# Mutating a nanobody against a chromosome partitioning protein

The target is a chromosome partitioning protein from Pseudomonadota, or possibly one domain of it: MPVISLVSPKGGAGKTTASVVLAGEFAQTGEEVTIIDADPNTPVVTWAARPNKPNNIKVITDKSEETILDNIKEASKTSKLVIVDLEGTANMRVTYAISQSDLVLIPVKPSMLDAKEAAKAISLVRRTEDMSSRKIPYAVIFSQMPAALVTKNFKDIAIQFQRLDVPVLDVQMIDREAYRTIFSIGGTIHTLTDKQVGGLEAARANALSFAQAVIGRLKSKQIAAA

The starting binder is a nanobody: EVQLVESGGGLVQPGGSLRLSCAASDYNFSELSLGWYRQAPGKGREFVAAIGTSGSTRYADSVKGRFTISRDNSKNTVYLQMNSLRAEDTAVYYCAAWDLGRGFELYWGQGTQVTVSS

Co-folded model of the target and the binder:
């Protein structure tokens, strides 16, 4: 079963938002999905304690390099997708989780400072490749993108990543109120109503495109492996 | 590509029952996740139910306990059994399929009308 790790070079880059939104899209299919909360602040666990979490999203906590491999293995037995919500620090637990990943996603805000921080997460993936003697697919995803325009600043950042051969997902996560609302009242963007937040249709379209782009990267890996 | 054809819609009195069917044309039906959505006049399309490849199910709160989704892989068909129908269940019902092996592609049927009226 696919294992996707989310790694943020620093806090606030949308790592946990991406984890929960991706799980929410997958859960719409009726399939089982597990999120392993391997962040010391346990933000996915905090979200899951609120009402309206879909029954087919399982959340488990991991706090140790001694357990992370076993937790991924066990979750992979029962879930069609395993998502690992990682801290961005270089330690053995994070390295072990990355080593078991079919894809590593690196959320980055559309600013030059945050783009430079992405290099730390990329370096961690590269070191893990060296230790495990396998290629570990990864991609940057731009998060908290303005809805209204594609800025010159974003185009400049995207060109820099292309020049450096950094893989970037073709879809960005747009800054949507619905993505914040699920962390205040619980559930997913599919359990919210128009009474609770505006812009749900646009948020759901963006979330679907995000999930399709992520799964499309796994399909390419499967084709290459054959 | 997946082609989906719904049937079984119609007019029914409150408290009545209907069974919707959706036939799929894909050879790989057992690898599809399947679902039902509905759209009432003047409203957006809303989730009703889904069934995964392993038979796991998910329901919208508004239909839980009244509607049952099921699948028959030998007939390439997904069903929605709708019991205890109410006026607010009136909508066009759409079959949906997710192909997880083909980039999470989402396919829609053309829809079948369900009208709950005296």
């Amino acid at each position: 079963m696919p294992v996707i790790s989310l790694v943020s070079p620093k806090g606030g880059a949308g790592k946990t938002t991406a984890s929960v939104v991706l799980a929410g899209e997958f859960a719409q299919t009726g399939e089982e999905v597990t999120i392993i909360d391997a962040d010391p602040n346990t933000p996915v666990v905090t979200w899951a304690a609120r009402p309206n979490k879909p029954n087919n999203i399982k959340v488990i906590t991991d706090k140790s390099e001694e357990t992370i491999l076993d937790n991924i293995k066990e979750a992979s037995k029962t879930s069609k997708l395993v998502i690992v919500d990682l801290e961005g620090t270089a330690n053995m637990r994070v390295t072990y989780a990355i080593s078991q990943s079919d894809l590593v996603l690196i959320p980055v805000k559309p600013s030059m400072l945050d783009a430079k921080e992405a290099a730390k997460a990329i370096s961690l993936v590269r070191r893990t490749e060296d230790m495990s003697s396998r290629k570990i697919p990864y991609a940057v995803i731009f998060s908290q993108m303005p809805a209204a325009l594609v800025t010159k600043n974003f185009k400049d950042i995207a060109i820099q990543f292309q020049r450096l051969d950094v893989p970037v997902l073709d879809v960005q996560m747009i800054d949507r109120e619905a993505y914040r609302t699920i962390f205040s009242i619980g559930g997913t963007i599919h359990t919210l109503t128009d009474k609770q937040v505006g812009g749900l249709e646009a948020a759901r379209a963006n979330a679907l495109s995000f999930a399709q782009a992520v799964i499309g990267r796994l399909k390419s890996k499967q084709i290459a492996a054959a | 590509e997946v082609q989906l054809v719904e049937s079984g819609g119609g007019l029914v009195q409150p408290g009545g029952s209907l069974r919707l069917s959706c036939a799929a044309s894909d050879y790989n039906f057992s690898e599809l996740s399947l679902g039902w959505y509905r759209q009432a006049p003047g409203k957006g399309r809303e989730f009703v139910a889904a069934i995964g490849t392993s038979g796991s199910t998910r329901y919208a709160d508004s239909v839980k306990g009244r509607f049952t989704i099921s699948r028959d892989n030998s007939k390439n068909t997904v069903y929605l059994q709708m019991n205890s129908l109410r006026a607010e269940d009136t909508a066009v019902y759409y079959c949906a399929a997710w192909d997880l092996g083909r980039g999470f592609e989402l396919y829609w049927g053309q829809g079948t009308q369900v009208t709950v009226s005296s």

Residues are numbered sequentially along each chain, without an antibody numbering scheme. The starting site spans two target helices and an adjoining loop. The binder's CDR1 and CDR2 meet target Gln28 to Glu31, while CDR3 reaches from target Phe26 across to Leu208, Gln212 and Ile215.

All structures and binding effects described here are computed, not measured. Each design mutates the template, meaning the best binder so far, and is compared with it.

## I51T + W98Q + G103T

Binder Trp98 packs against target Gln28 and Thr29. Binder Ile51 only grazes target Thr29, and Gly103 skims the helix around target Ile215. The combination is predicted to be strongly deleterious, and no reliable complex emerges. Losing the broad indole surface is a plausible cause, although the mutations cannot be separated.

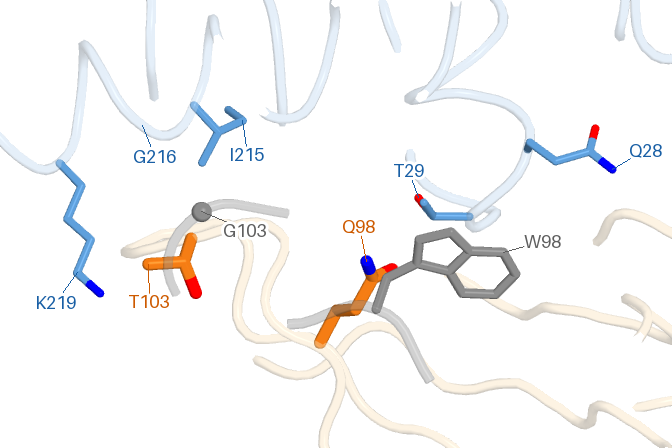
G103T and W98Q near target Gln28, Thr29 and Ile215, with old side chains gray, new ones orange and target residues blue. Only one of the repeated predictions is pictured each time, with dashes for its possible hydrogen bonds; the text counts only contacts that most of the models share.

## L34V + A50Q

Binder Ala50 rests against target Thr29, which binder Leu34 just brushes. Predicted binding is greatly reduced, with no dependable pose. Glutamine may be too large for a space that suits a methyl group, or valine may support CDR1 less well.

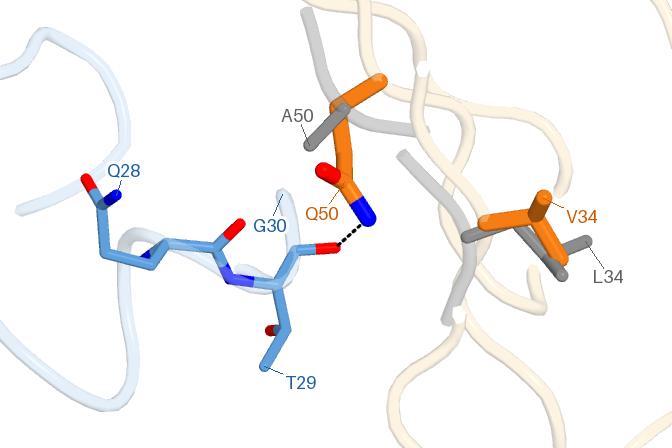
A50Q and L34V beside target Gln28, Thr29 and Gly30.

## A50Y + F104M

Binder Ala50 contacts target Thr29, while Phe104 lies between the helices, against target residues including Phe26, Leu208 and Ile215. The pair is computed to be highly unfavorable, leaving the binding mode uncertain. Crowding at position 50 again seems possible, with methionine's share unresolved.

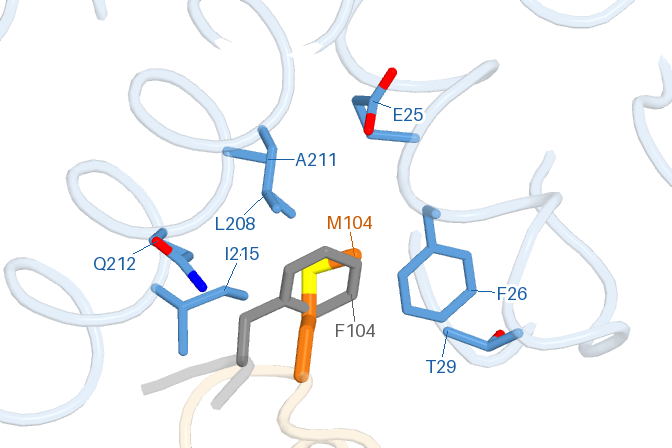
F104M among target Phe26, Thr29, Leu208 and Ile215.

## T53D + G103L

Binder Thr53 hydrogen-bonds to target Glu31 and Lys80, and Gly103 lies lightly against target Gln212 and Gly216. Predicted binding falls sharply, and no credible pose is found. Aspartate would put negative charge beside target Glu31, while leucine may not fit in this orientation.

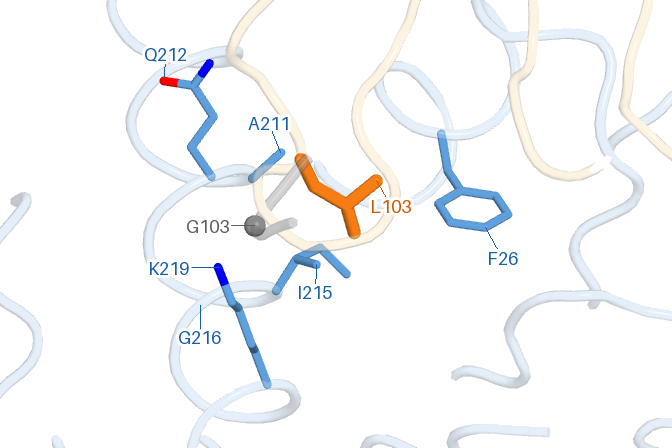
G103L laid onto the template's pose, near target Gln212, Ile215 and Gly216.

## G52F + S54G + G103F

All three binder residues make only glancing contacts: Gly52 with target Thr29 to Glu31, Ser54 with Glu31, and Gly103 with the Ile215 helix. The design is predicted to be markedly deleterious and cannot be placed with confidence. A lightly touching glycine may have little room beside it, so either phenyl ring could obstruct the approach.

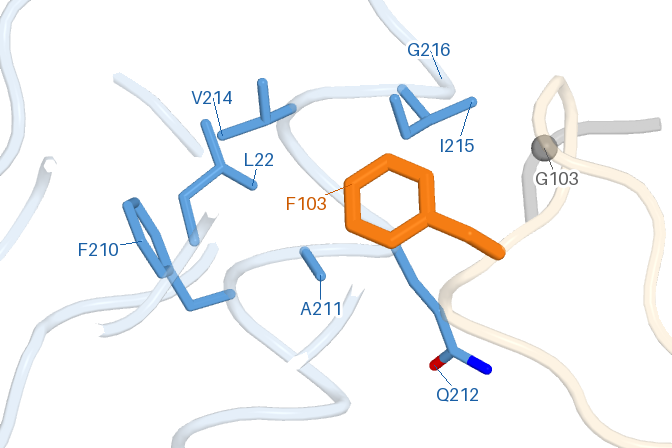
G103F laid onto the template's pose, near target Ala211, Gln212 and Ile215.

## G103R + F104M

Binder Gly103 skims target Gly216 and Lys219. Phe104 packs between the helices, its backbone hydrogen-bonded to target Gln212. Predicted binding is improved, and this design becomes the template.

The pose shifts. Binder Met104 now packs against target Pro2, Leu218, Lys219 and Gln222, while Arg103 only brushes Lys219 and Gln222. Binder Phe47 and Arg58 gain packing on target Gln28, although Ser56 and Arg58 lose hydrogen bonds. Flexible methionine may suit its new, largely aliphatic surroundings. F104M also appeared in an unfavorable design, so its value may depend on the accompanying mutation.

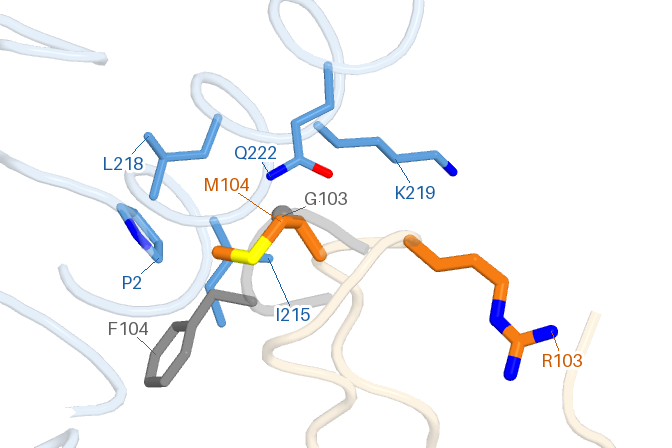
F104M and G103R near target Pro2, Leu218, Lys219 and Gln222, with the old binder laid onto the new pose.

## G52M + L106K

In the template, binder Gly52 forms a main-chain hydrogen bond with target Thr29, and Leu106 packs against target Gln212. These mutations are computed to be very unfavorable, and no trustworthy complex results. Methionine could force the backbones apart, while lysine puts charge into a packing contact.

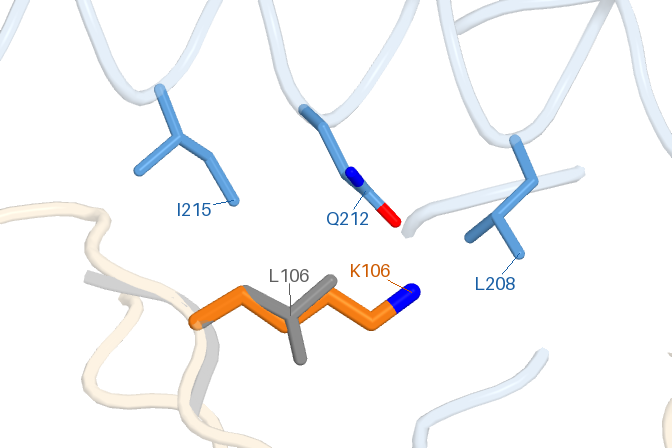
L106K laid onto the template's pose, beside target Leu208, Gln212 and Ile215.

## S33A + R102S

Binder Ser33 packs against and hydrogen-bonds to target Glu31, whereas Arg102 scarcely reaches target Gln222. The pair is predicted to be beneficial and is carried forward. Ala33 keeps the packing without the hydrogen bond, and Ser102 makes no persistent contact. The hydroxyl appears dispensable, but the contacts do not explain the gain.

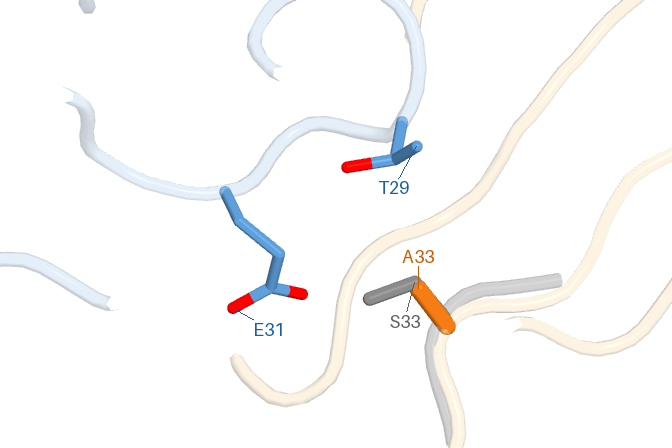
S33A beside target Thr29 and Glu31.

## R103Y + E105Q

Binder Glu105 packs against target Lys219 and forms a salt bridge with it; Arg103 grazes the same lysine. Predicted binding is much reduced. Tyr103 remains a marginal contact, and Gln105 keeps the packing, with a hydrogen bond replacing the ion pair. These modest differences do not clearly account for so large a loss.

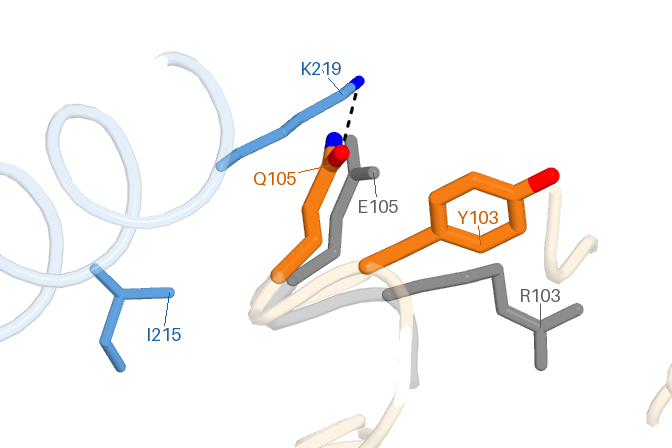
E105Q and R103Y near target Ile215 and Lys219.

## L100K + E105Q

Binder Leu100 packs against target Phe26 and Glu31, and Glu105 pairs with target Lys219. A strongly deleterious effect is predicted, with no settled pose. Lysine probably suits the aromatic surface poorly, although E105Q is shared with the preceding design and may contribute.

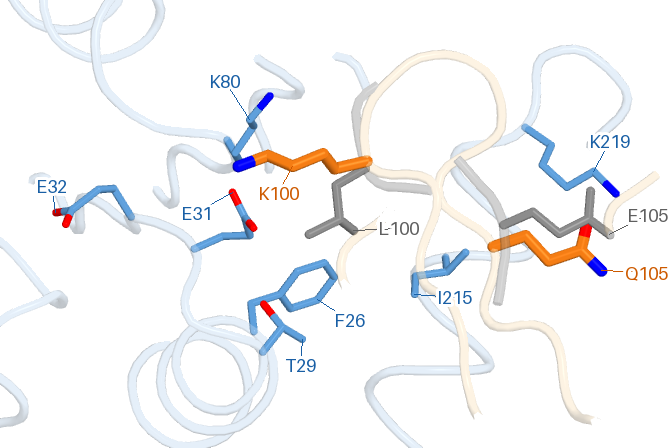
L100K and E105Q laid onto the template's pose, near target Phe26, Glu31 and Lys219.

## T53Y + M104Y + E105W

Binder Thr53 hydrogen-bonds to target Glu31, Met104 packs against target Pro2 and Leu218, and Glu105 pairs with target Lys219. The set is computed to be highly unfavorable and yields no convincing complex. Rigid aromatic rings may be too bulky for contacts made by smaller or more flexible side chains.

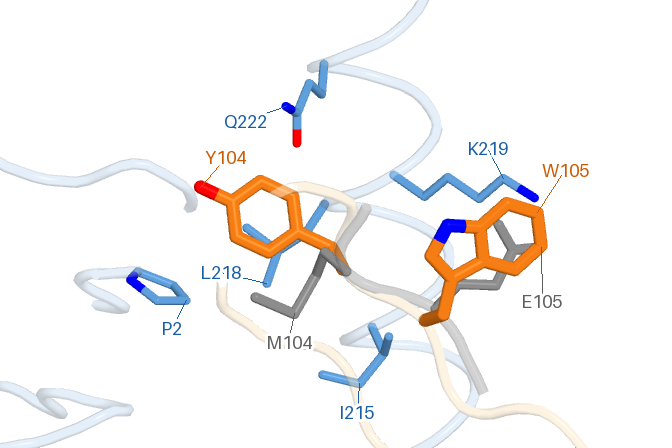
M104Y and E105W near target Pro2, Leu218 and Lys219.

## G52S + G101S + E105R

Binder Gly52 bonds to the backbone of target Thr29, Gly101 has no lasting contact, and Glu105 holds the salt bridge to target Lys219. Predicted binding is improved, making this the new template.

Binder Ser52 retains the backbone bond and adds packing on target Gly30 and Glu31, suggesting that a small side chain fits here. Ser101 and Arg105 touch the target only lightly. Elsewhere, binder Ala33, Arg58 and Leu100 gain packing on target Thr29, Gly30 and Pro2, respectively. No single mutation can be credited, but the salt bridge is evidently dispensable in this combination.

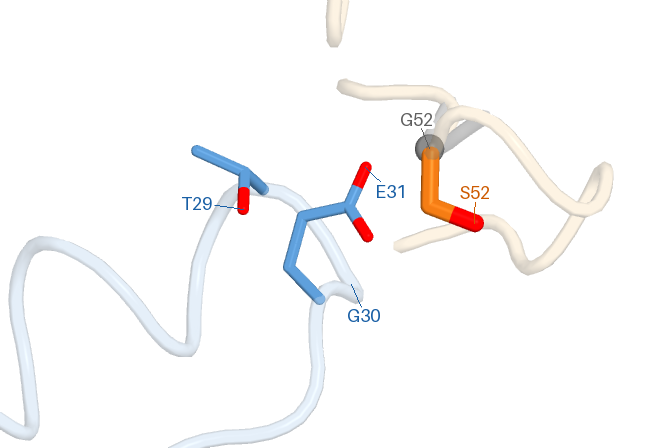
G52S against target Thr29, Gly30 and Glu31.

## S102M + R103S

The backbones of binder Ser102 and Arg103 hydrogen-bond to target Lys221 and Ser220, respectively. This pair is predicted to be severely deleterious. Both bonds give way to faint contact, and binder Ser52 and Gly44 lose their bonds to target Thr29 and Glu201. The side chains may help shape CDR3, and so influence how the whole nanobody sits.

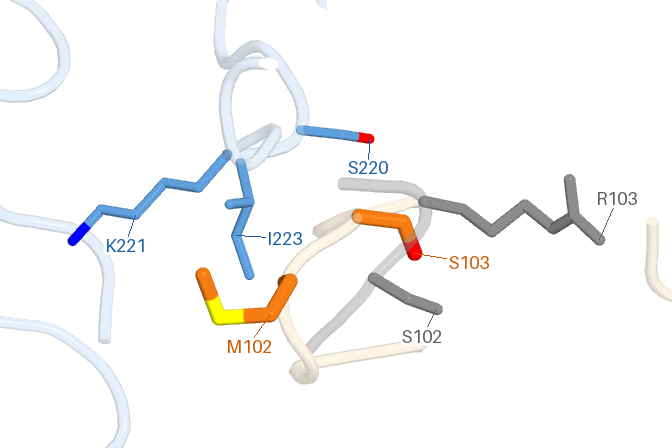
S102M and R103S beside target Ser220, Lys221 and Ile223.

## A50Y + L100I

Binder Ala50 sits against target Thr29, and Leu100 against target Pro2, Phe26 and Ile215. Predicted binding drops steeply, with no reliable pose. Every enlargement of Ala50 has accompanied such a loss, suggesting tight space, though isoleucine's different branching could also matter.

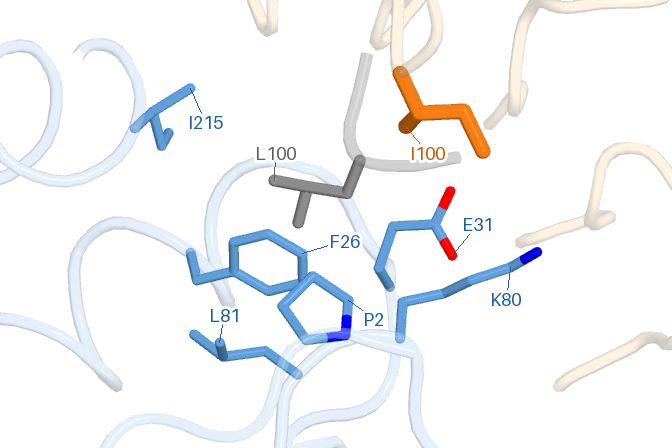
L100I among target Pro2, Phe26 and Ile215.

## S52P + R58I

Binder Ser52 bonds to the backbone of target Thr29. Arg58 packs against target Gln28 and Gly30 and hydrogen-bonds to Asn55 and Asn56. The design is computed to be strongly unfavorable. Pro52 keeps its packing but loses the backbone bond, and Ile58 retains only the Gly30 contact. Proline lacks an amide hydrogen and isoleucine has no polar tip, which probably explains the missing bonds.

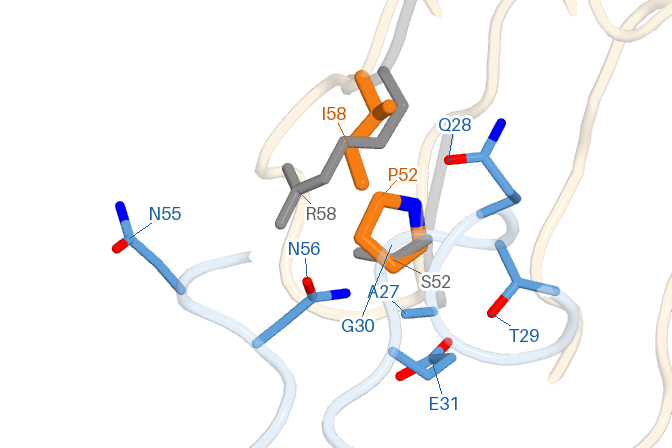
R58I and S52P near target Gln28, Thr29, Gly30, Asn55 and Asn56.

## What the target wants from a binder

The best design carries S33A + G52S + G101S + R102S + G103R + F104M + E105R. Its interface is modelled with confidence, and its predicted binding is greatly improved over the start: EVQLVESGGGLVQPGGSLRLSCAASDYNFSELALGWYRQAPGKGREFVAAISTSGSTRYADSVKGRFTISRDNSKNTVYLQMNSLRAEDTAVYYCAAWDLSSRMRLYWGQGTQVTVSS

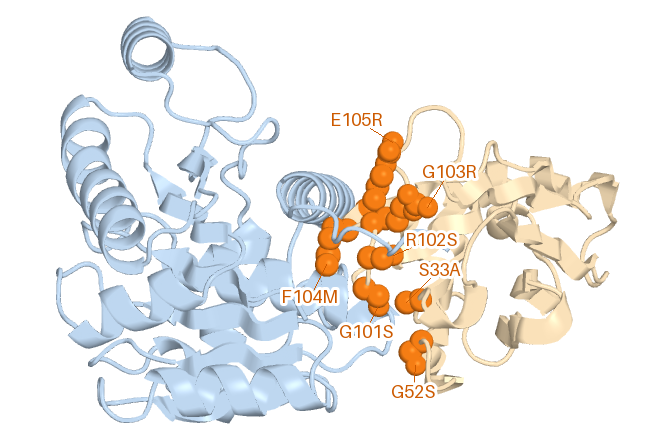
The final complex, with the target pale blue, the binder pale orange and side chains that differ from the start as orange spheres.

Against target Thr29 to Glu31, the predictions favor small binder residues: Ala33, Ala50 and Ser52, with Thr53 hydrogen-bonding to target Glu31. Binder Arg58 supplies a long, polar reach to target Asn55 and Asn56.

The nonpolar surface of target Pro2, Phe26, Ile215 and Leu218 appears to want hydrophobic partners, here binder Trp98, Leu100 and Met104. Binder Ser102 and Arg103 hold target Lys221 and Ser220 through backbone bonds. Leu106 and framework residues Tyr37 and Trp108 cover target Leu208 and Gln212.

The predictions disfavor bulk at binder positions 50 and 52, proline at 52, aspartate or tyrosine at 53, and lysine at 100 or 106. These mutations were all made in combination, so each warning remains an inference.